# A minibinder against the hydrogenase maturation factor HypA

A phenylalanine juts from a strand near the C-terminus of HypA from Chloroflexota, between a loop and a helix of a 72-residue minibinder. The structures and outcomes here are all computed rather than measured, with each replacement's effect inferred from a prediction of the complex.

Target sequence: MHELSIVESLLALVLEHADKAEAEKVVGVNLVVGELSGVVDEAVEFYWDFLTRETIAKDSRIIFRHVSARLKCRKCGEVFLSSENGYICPKCSEQQVDIIAGRELFIESLEVE

Starting binder: KMLILFAPMGSYSKDEKEFIKERMVEFLNEVKPEQSEEDKKLFEEAIAEVKAAFDADDDDDNFSFSLAIKLN

Computed backbone of the complex, before any changes:
Amino acid sequence: MHELSIVESLLALVLEHADKAEAEKVVGVNLVVGELSGVVDEAVEFYWDFLTRETIAKDSRIIFRHVSARLKCRKCGEVFLSSENGYICPKCSEQQVDIIAGRELFIESLEVE
Amino acid sequence: KMLILFAPMGSYSKDEKEFIKERMVEFLNEVKPEQSEEDKKLFEEAIAEVKAAFDADDDDDNFSFSLAIKLN
């Protein structure tokens, strides 16, 4: 399962850094999730609750920070949301655009005690 | 109480990293305590460190860092 493997990797990273900080408990995790990542919050929460039960991250919460897909026109540099005009620049109608946000999937921060 | 910041893991373009930097700075400003000048200064220093770390990363596909901020 794609989300299970992702959550296993996220937990490993959390525990590694919590241990380096000599923390006794993980309270919360701020997870950045781009619109284009394909990751579903509820699946992450399900696997998180299951995988953390015997770790210092037990009962921790995930705070999801969602990022909308943003595009940049290669011709004029205009930045726009994909919801505004699809993948076509609303200023100059150029179709060659770059994705500059929305593919993120990473832990931004964790709160420990 | 401690807040640990992470650099993104993965292959992001320069434009994507710029946006990530901007959001991370925004996040730190949102959570920055207002009741303690000492803690407020620590967050301002952390923001400067985040900006410096991202600005130093030209094109490293494996860029990462972590930064711990102790809260009182």

That phenylalanine is target Phe106. Nearby, the binder's first strand pairs with target residues Glu108 to Val112. Each mutant is compared with the reference, the best design so far. Residues belong to the binder unless marked as the target's.

## The helix and the loop before it

Phe27, on the helix, rests against target Asn30, Arg65, Glu108 and Ser109. Judge the p.Phe27Leu mutant: does predicted binding drop? No, it holds steady, and the reference stays. Leucine reaches only target Glu108, which suggests that the ring's wider contacts add little.

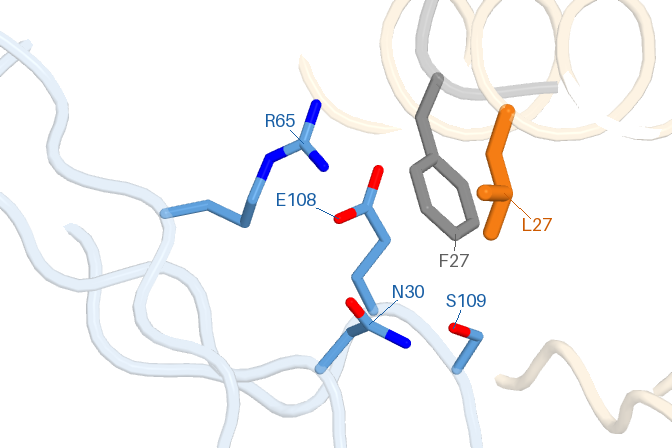
The p.Phe27Leu site with target Asn30, Arg65, Glu108 and Ser109, showing the old side chain in gray, the new in orange and target residues in blue. The close-ups each come from a single predicted structure, whose polar contacts are dashed; some don't hold up in repeat predictions, and the text doesn't count them.

Tyr12, in the loop, lies against target Glu104 and hydrogen-bonds to the backbone of target Leu105. If the reference acquires p.Tyr12Val, which way would binding move? Downward, the prediction says. Valine finds no lasting contact, probably because it is short and lacks tyrosine's hydroxyl.

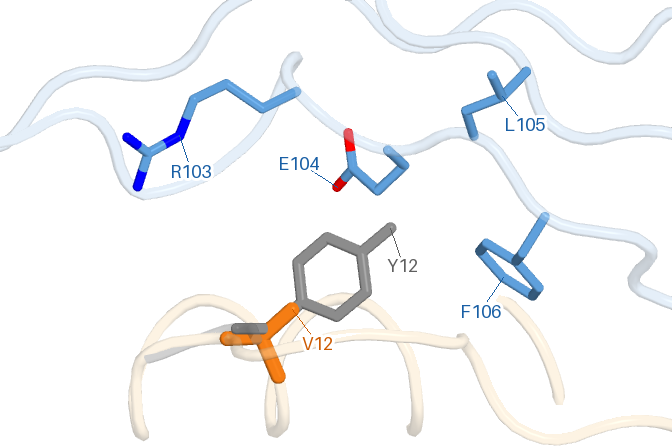
The p.Tyr12Val site with target Arg103, Glu104, Leu105 and Phe106.

Met9, also in the loop, only grazes target Leu13 and Phe106. Is p.Met9Gln predicted to bind more tightly than the reference? Yes, more tightly, and it becomes the reference. Glutamine meets target Leu13 and hydrogen-bonds to the backbone of target Ile107. Its amide may anchor the loop in a way that methionine's side chain cannot.

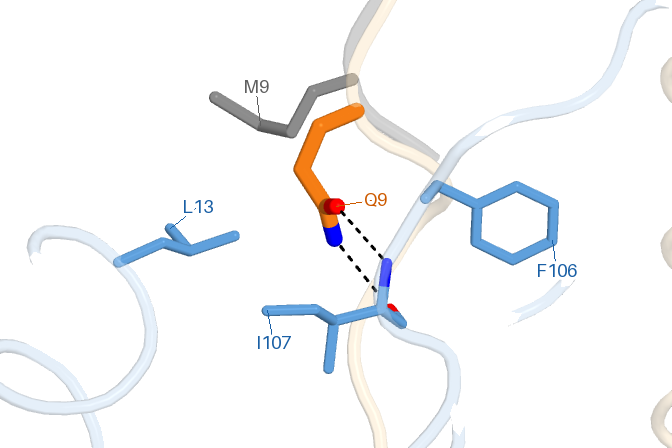
The p.Met9Gln site with target Leu13, Phe106 and Ile107.

Gln9 now links the loop to target Leu13 and Ile107. Consider p.Gln9Pro: does modelled binding drop? Yes, it drops. Proline keeps neither contact. It has no side-chain amide, and its ring restricts the backbone, which may also reshape the loop.

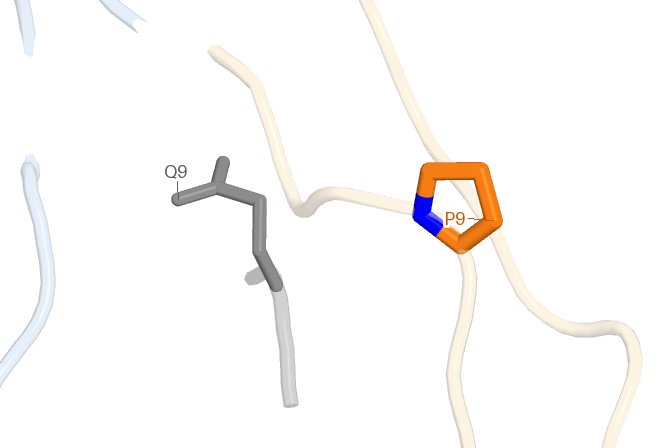
The p.Gln9Pro site, with the old binder laid onto the new pose.

Arg23, on the helix, touches target Val67 and sits near another positive charge, target Arg65. With p.Arg23Thr, where would predicted binding go? Probably nowhere; it stays flat, and Arg23 remains. Threonine touches target Phe106, while Pro8, Gln9 and Tyr12 lose packing contacts. Those losses may offset any relief from repulsion.

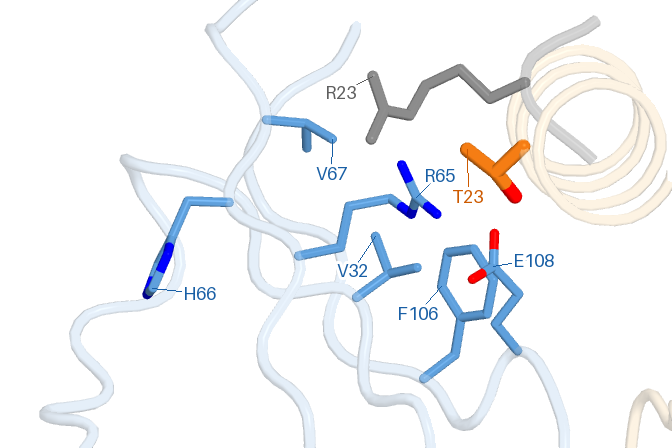
The p.Arg23Thr site with target Arg65, Val67 and Phe106.

## The paired strand and the surfaces beside it

Phe6, on the first strand, nestles among target His17, Ile107 and Leu110. Is p.Phe6Ser expected to bind more tightly than the reference? No, far less tightly. The binder can no longer be placed reliably. Small, polar serine presumably leaves this largely nonpolar hollow unfilled.

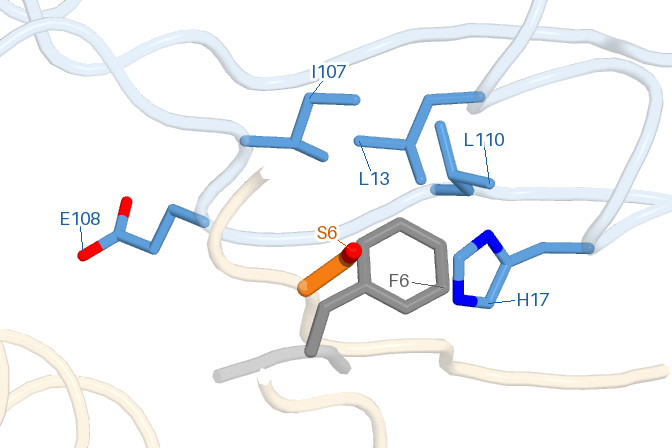
The p.Phe6Ser site with target Leu13, His17, Ile107 and Leu110.

In the loop, Pro8 touches target Phe106, while Gln9 meets target Leu13 and Ile107. Judge p.Pro8Phe with p.Gln9Met: does computed binding drop? Yes, it drops. Phe8 still touches target Phe106, and Met9 reaches target Ser9, Leu10, Leu13 and Leu105, with a backbone hydrogen bond to the last. Contacts shift at the start of the strand, too. That shift or the lost amide could be responsible, but the replacements' effects cannot be separated.

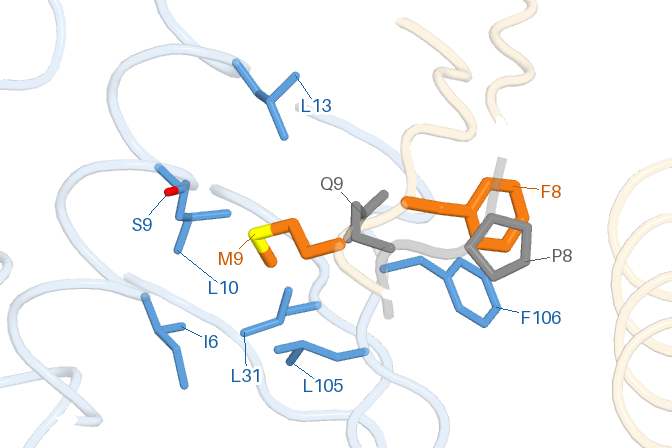
The p.Pro8Phe and p.Gln9Met sites with target Leu10, Leu13, Leu105 and Phe106, the old binder laid onto the new pose.

In the current reference, Phe27 leans only on target Arg65. Suppose it acquires p.Phe27Asp: which way would binding move? It is predicted to stay flat, so Phe27 is kept. Aspartate forms a salt bridge with target Arg65 but also lies against the negative target Glu108. Attraction and repulsion may roughly cancel.

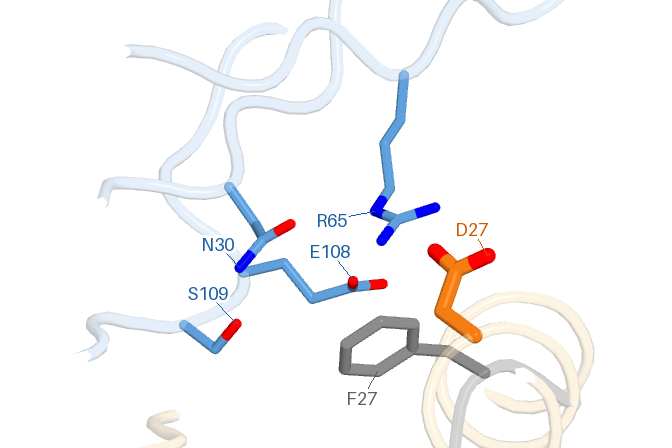
The p.Phe27Asp site with target Asn30, Arg65, Glu108 and Ser109.

Ile4, on the strand, shares a backbone hydrogen bond with target Leu110 and touches target Val112. Asp15, on the helix, forms a salt bridge with target Lys72 and touches target Ile100. Does combining p.Ile4Thr and p.Asp15Met tighten predicted binding? No, it weakens greatly. No dependable bound arrangement emerges. Losing nonpolar surface, losing the charge pair, or both could explain this.

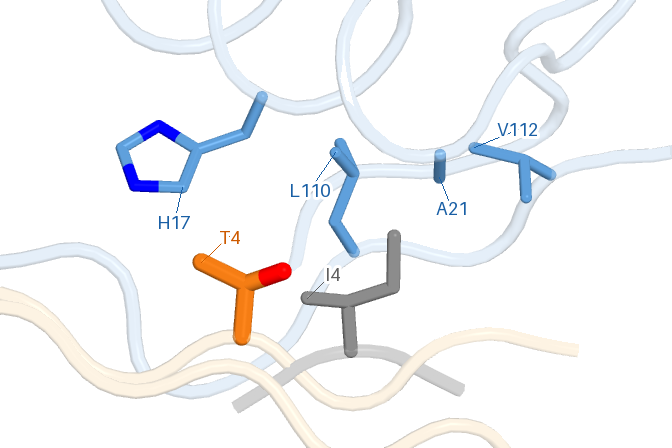
The p.Ile4Thr site with target His17, Ala21, Leu110 and Val112.

Phe6 sits among target His17, Ile107 and Leu110, while Phe19, on the helix, covers target Val67, Arg70 and Ala101. Consider p.Phe6Gln with p.Phe19Met: does expected binding drop? Yes, sharply. The binder's placement becomes uncertain. Polar glutamine may suit the hollow as poorly as serine does, although Met19 could share the blame.

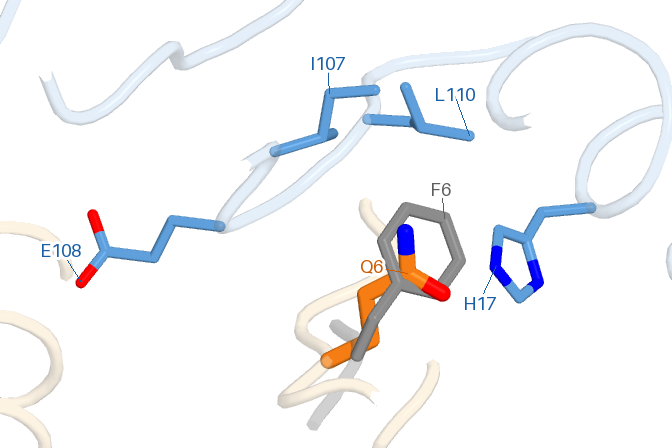
The p.Phe6Gln site with target His17, Ile107, Glu108 and Leu110.

Ile20, on the helix, presses against target Glu104 and Phe106. If the reference takes p.Ile20Phe, where would modelled binding go? Downward, most likely. The ring keeps only the contact with target Phe106, and Pro8, Gln9 and Tyr12 lose contacts. Extra bulk may crowd the loop, though similar losses accompany the neutral p.Arg23Thr.

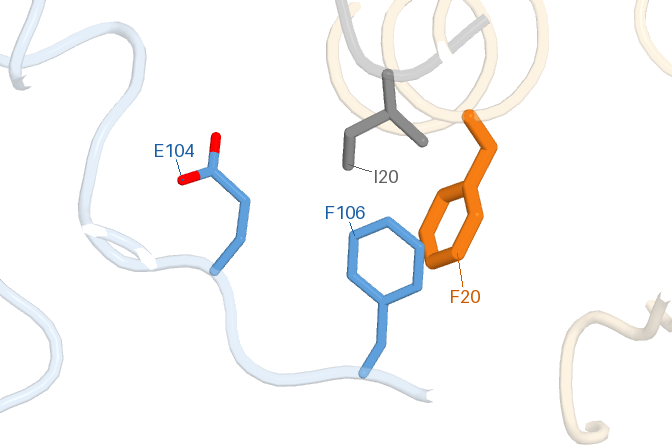
The p.Ile20Phe site with target Glu104 and Phe106.

Leu3, on the strand, lies against target Ser109. Is p.Leu3Gly predicted to bind more tightly than the reference? No, far less tightly. Glycine merely brushes target Leu110. Besides removing the side chain, it makes the backbone more flexible, which probably undermines strand pairing.

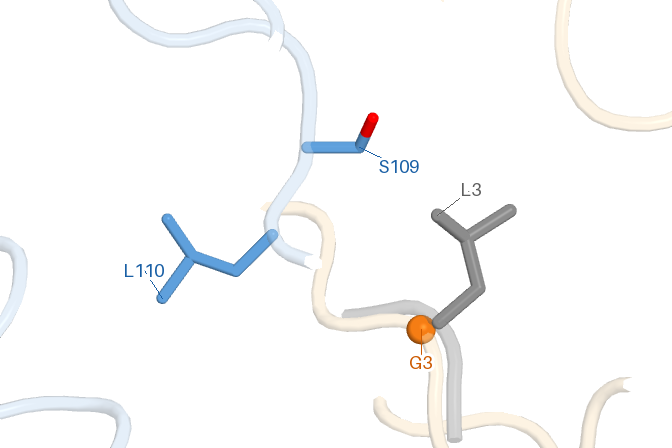
The p.Leu3Gly site with target Ser109 and Leu110.

Phe6 still contacts target His17, Ile107 and Leu110. Judge p.Phe6Trp: does computed binding drop? Yes, steeply. The prediction settles on no trustworthy complex. Tryptophan is also aromatic and largely nonpolar, so its larger size is the likely problem.

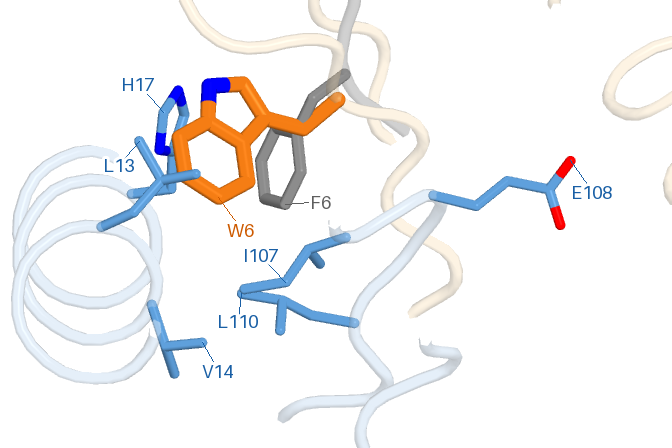
The p.Phe6Trp site with target Leu13, Val14, His17, Ile107 and Leu110, the mutant laid onto the earlier design's pose.

## The polar patch around target Arg65

Arg23 still touches target Val67, close to the like charge of target Arg65. With p.Arg23Gln, which way would predicted binding move? Upward, most likely, and this mutant becomes the reference. Glutamine only skims target Arg65, Val67 and Glu108. Elsewhere, Leu5 gains contact with target Ser109, and Phe27 leaves target Arg65. Reduced repulsion may help, but threonine removes the same charge without benefit, so glutamine's length or shape probably matters too.

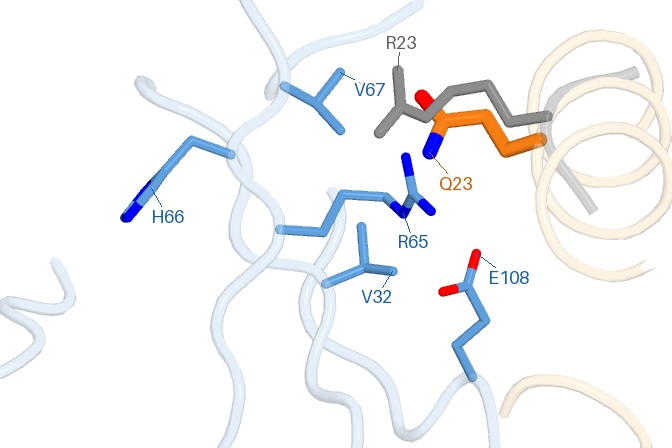
The p.Arg23Gln site with target Arg65, Val67 and Glu108.

In this reference, Gln9 touches target Leu13, and Phe27 covers target Asn30, Glu108 and Ser109. Is p.Gln9Leu with p.Phe27Arg expected to bind more tightly? No, less tightly. Leu9 has no stable partner, while Arg27 forms a salt bridge with target Glu108 but approaches the positive target Arg65. Either the lost loop contact or the repulsion could be costly.

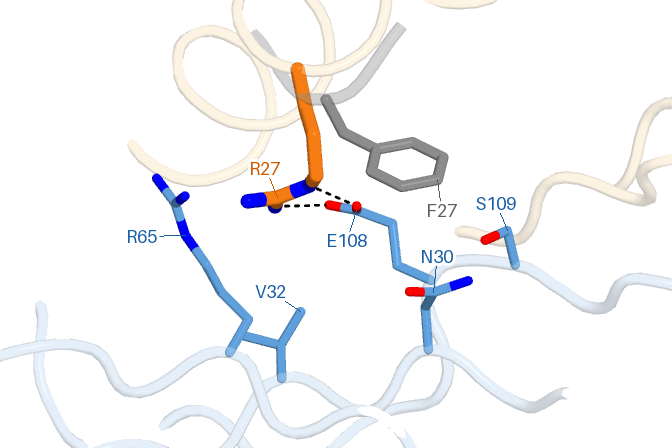
The p.Phe27Arg site with target Asn30, Arg65, Glu108 and Ser109.

Phe6 meets target His17, Ile107 and Leu110, and Phe27 meets target Asn30, Glu108 and Ser109. Consider p.Phe6Leu with p.Phe27Tyr: does modelled binding drop? No, it climbs, and both replacements enter the reference. Leu6 keeps the old contacts, adding target Leu13 and a backbone hydrogen bond with target Glu108. Tyr27 hydrogen-bonds to target Asn30 and Ser109, and Gln9 regains its bond to target Ile107. Leucine may seat the strand better, and tyrosine's hydroxyl may suit the polar patch, but neither can be credited alone.

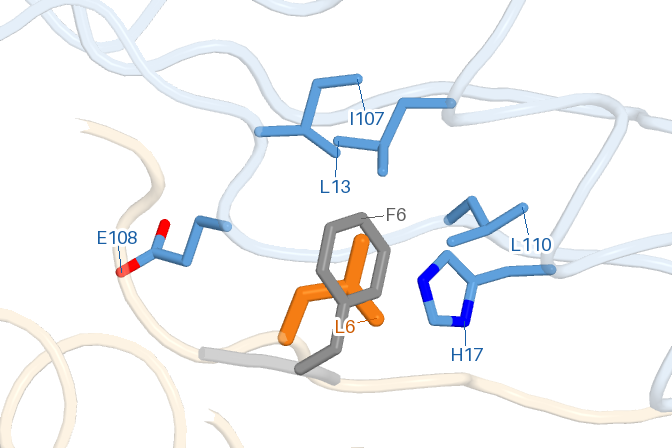
The p.Phe6Leu site with target Leu13, His17, Ile107, Glu108 and Leu110.

## The surface near target His17

Ile4 touches target Leu110 and Val112, while Ser66, on the second strand, grazes target His17. If the reference acquires p.Ile4Thr and p.Ser66Asn, where would predicted binding go? Far downward. Thr4 keeps the backbone bond to target Leu110 but loses the packing, and Asn66 remains peripheral. The salt bridge from Asp15 to target Lys72 also disappears. Both mutants containing Thr4 fare badly, suggesting a need for nonpolar bulk there, although it is never tested alone.

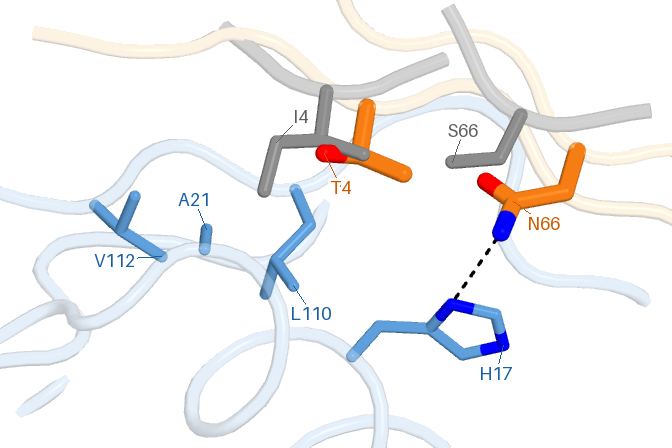
The p.Ile4Thr and p.Ser66Asn sites with target His17, Ala21, Leu110 and Val112.

Ser13, in the loop, has no regular target partner, and Ser66 just reaches target His17. Is p.Ser13Thr with p.Ser66Val predicted to bind more tightly? No, about as tightly, and the reference stays. Thr13 still makes no lasting contact and Val66 only brushes target His17, which may explain why little changes.

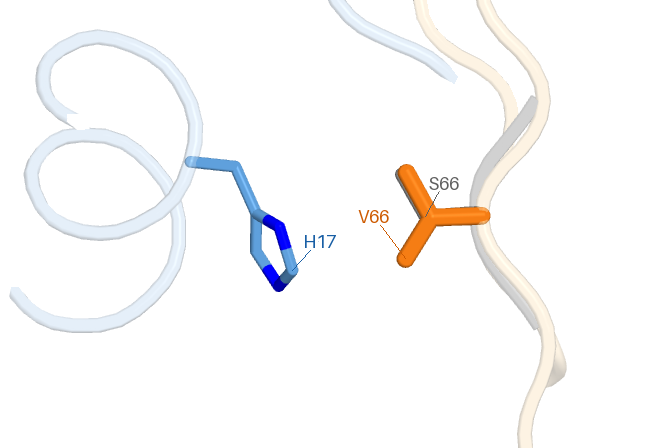
The p.Ser66Val site with target His17.

## The whole interface

The best design carries p.Phe6Leu, p.Met9Gln, p.Arg23Gln and p.Phe27Tyr. It is predicted to bind far better than the starting binder, and its interface is modelled with confidence.

Final binder: KMLILLAPQGSYSKDEKEFIKEQMVEYLNEVKPEQSEEDKKLFEEAIAEVKAAFDADDDDDNFSFSLAIKLN

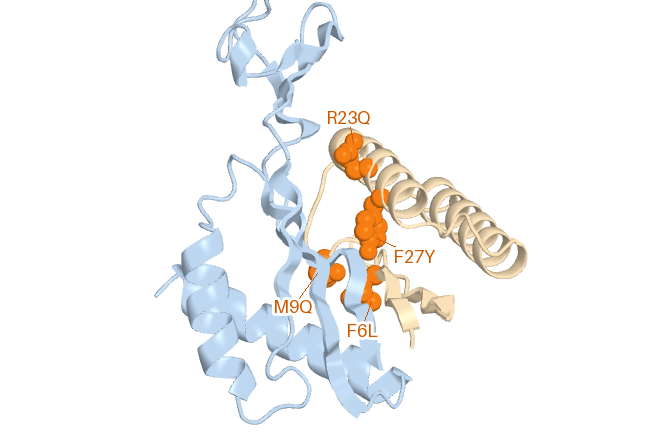
The final complex, with the target in pale blue, the binder in pale orange and side chains that differ from the start as orange spheres.

The predictions favor a firm strand paired with target Glu108 to Val112, with leucine rather than glycine at position 3 and nonpolar isoleucine at position 4. Position 6 calls for a hydrophobic side chain the size of leucine or phenylalanine. Polar side chains and bulky tryptophan are best avoided there.

In the loop, they favor Gln9 and Tyr12, whose side chains can hydrogen-bond to the target's backbone, over Pro9 or Val12. Pro8 and Ile20 flank target Phe106, and mutants with phenylalanine at either position fare worse, although only position 20 is tested alone.

On the helix, the favored design keeps Phe19 against target Val67, Arg70 and Ala101, with salt bridges from Asp15 and Glu16 to target Lys72 and Arg103, respectively. Their separate contributions remain untested. Near target Arg65, position 27 tolerates varied chemistry, but the predictions favor the design with neutral, polar Gln23 and Tyr27, and no arginine at either position.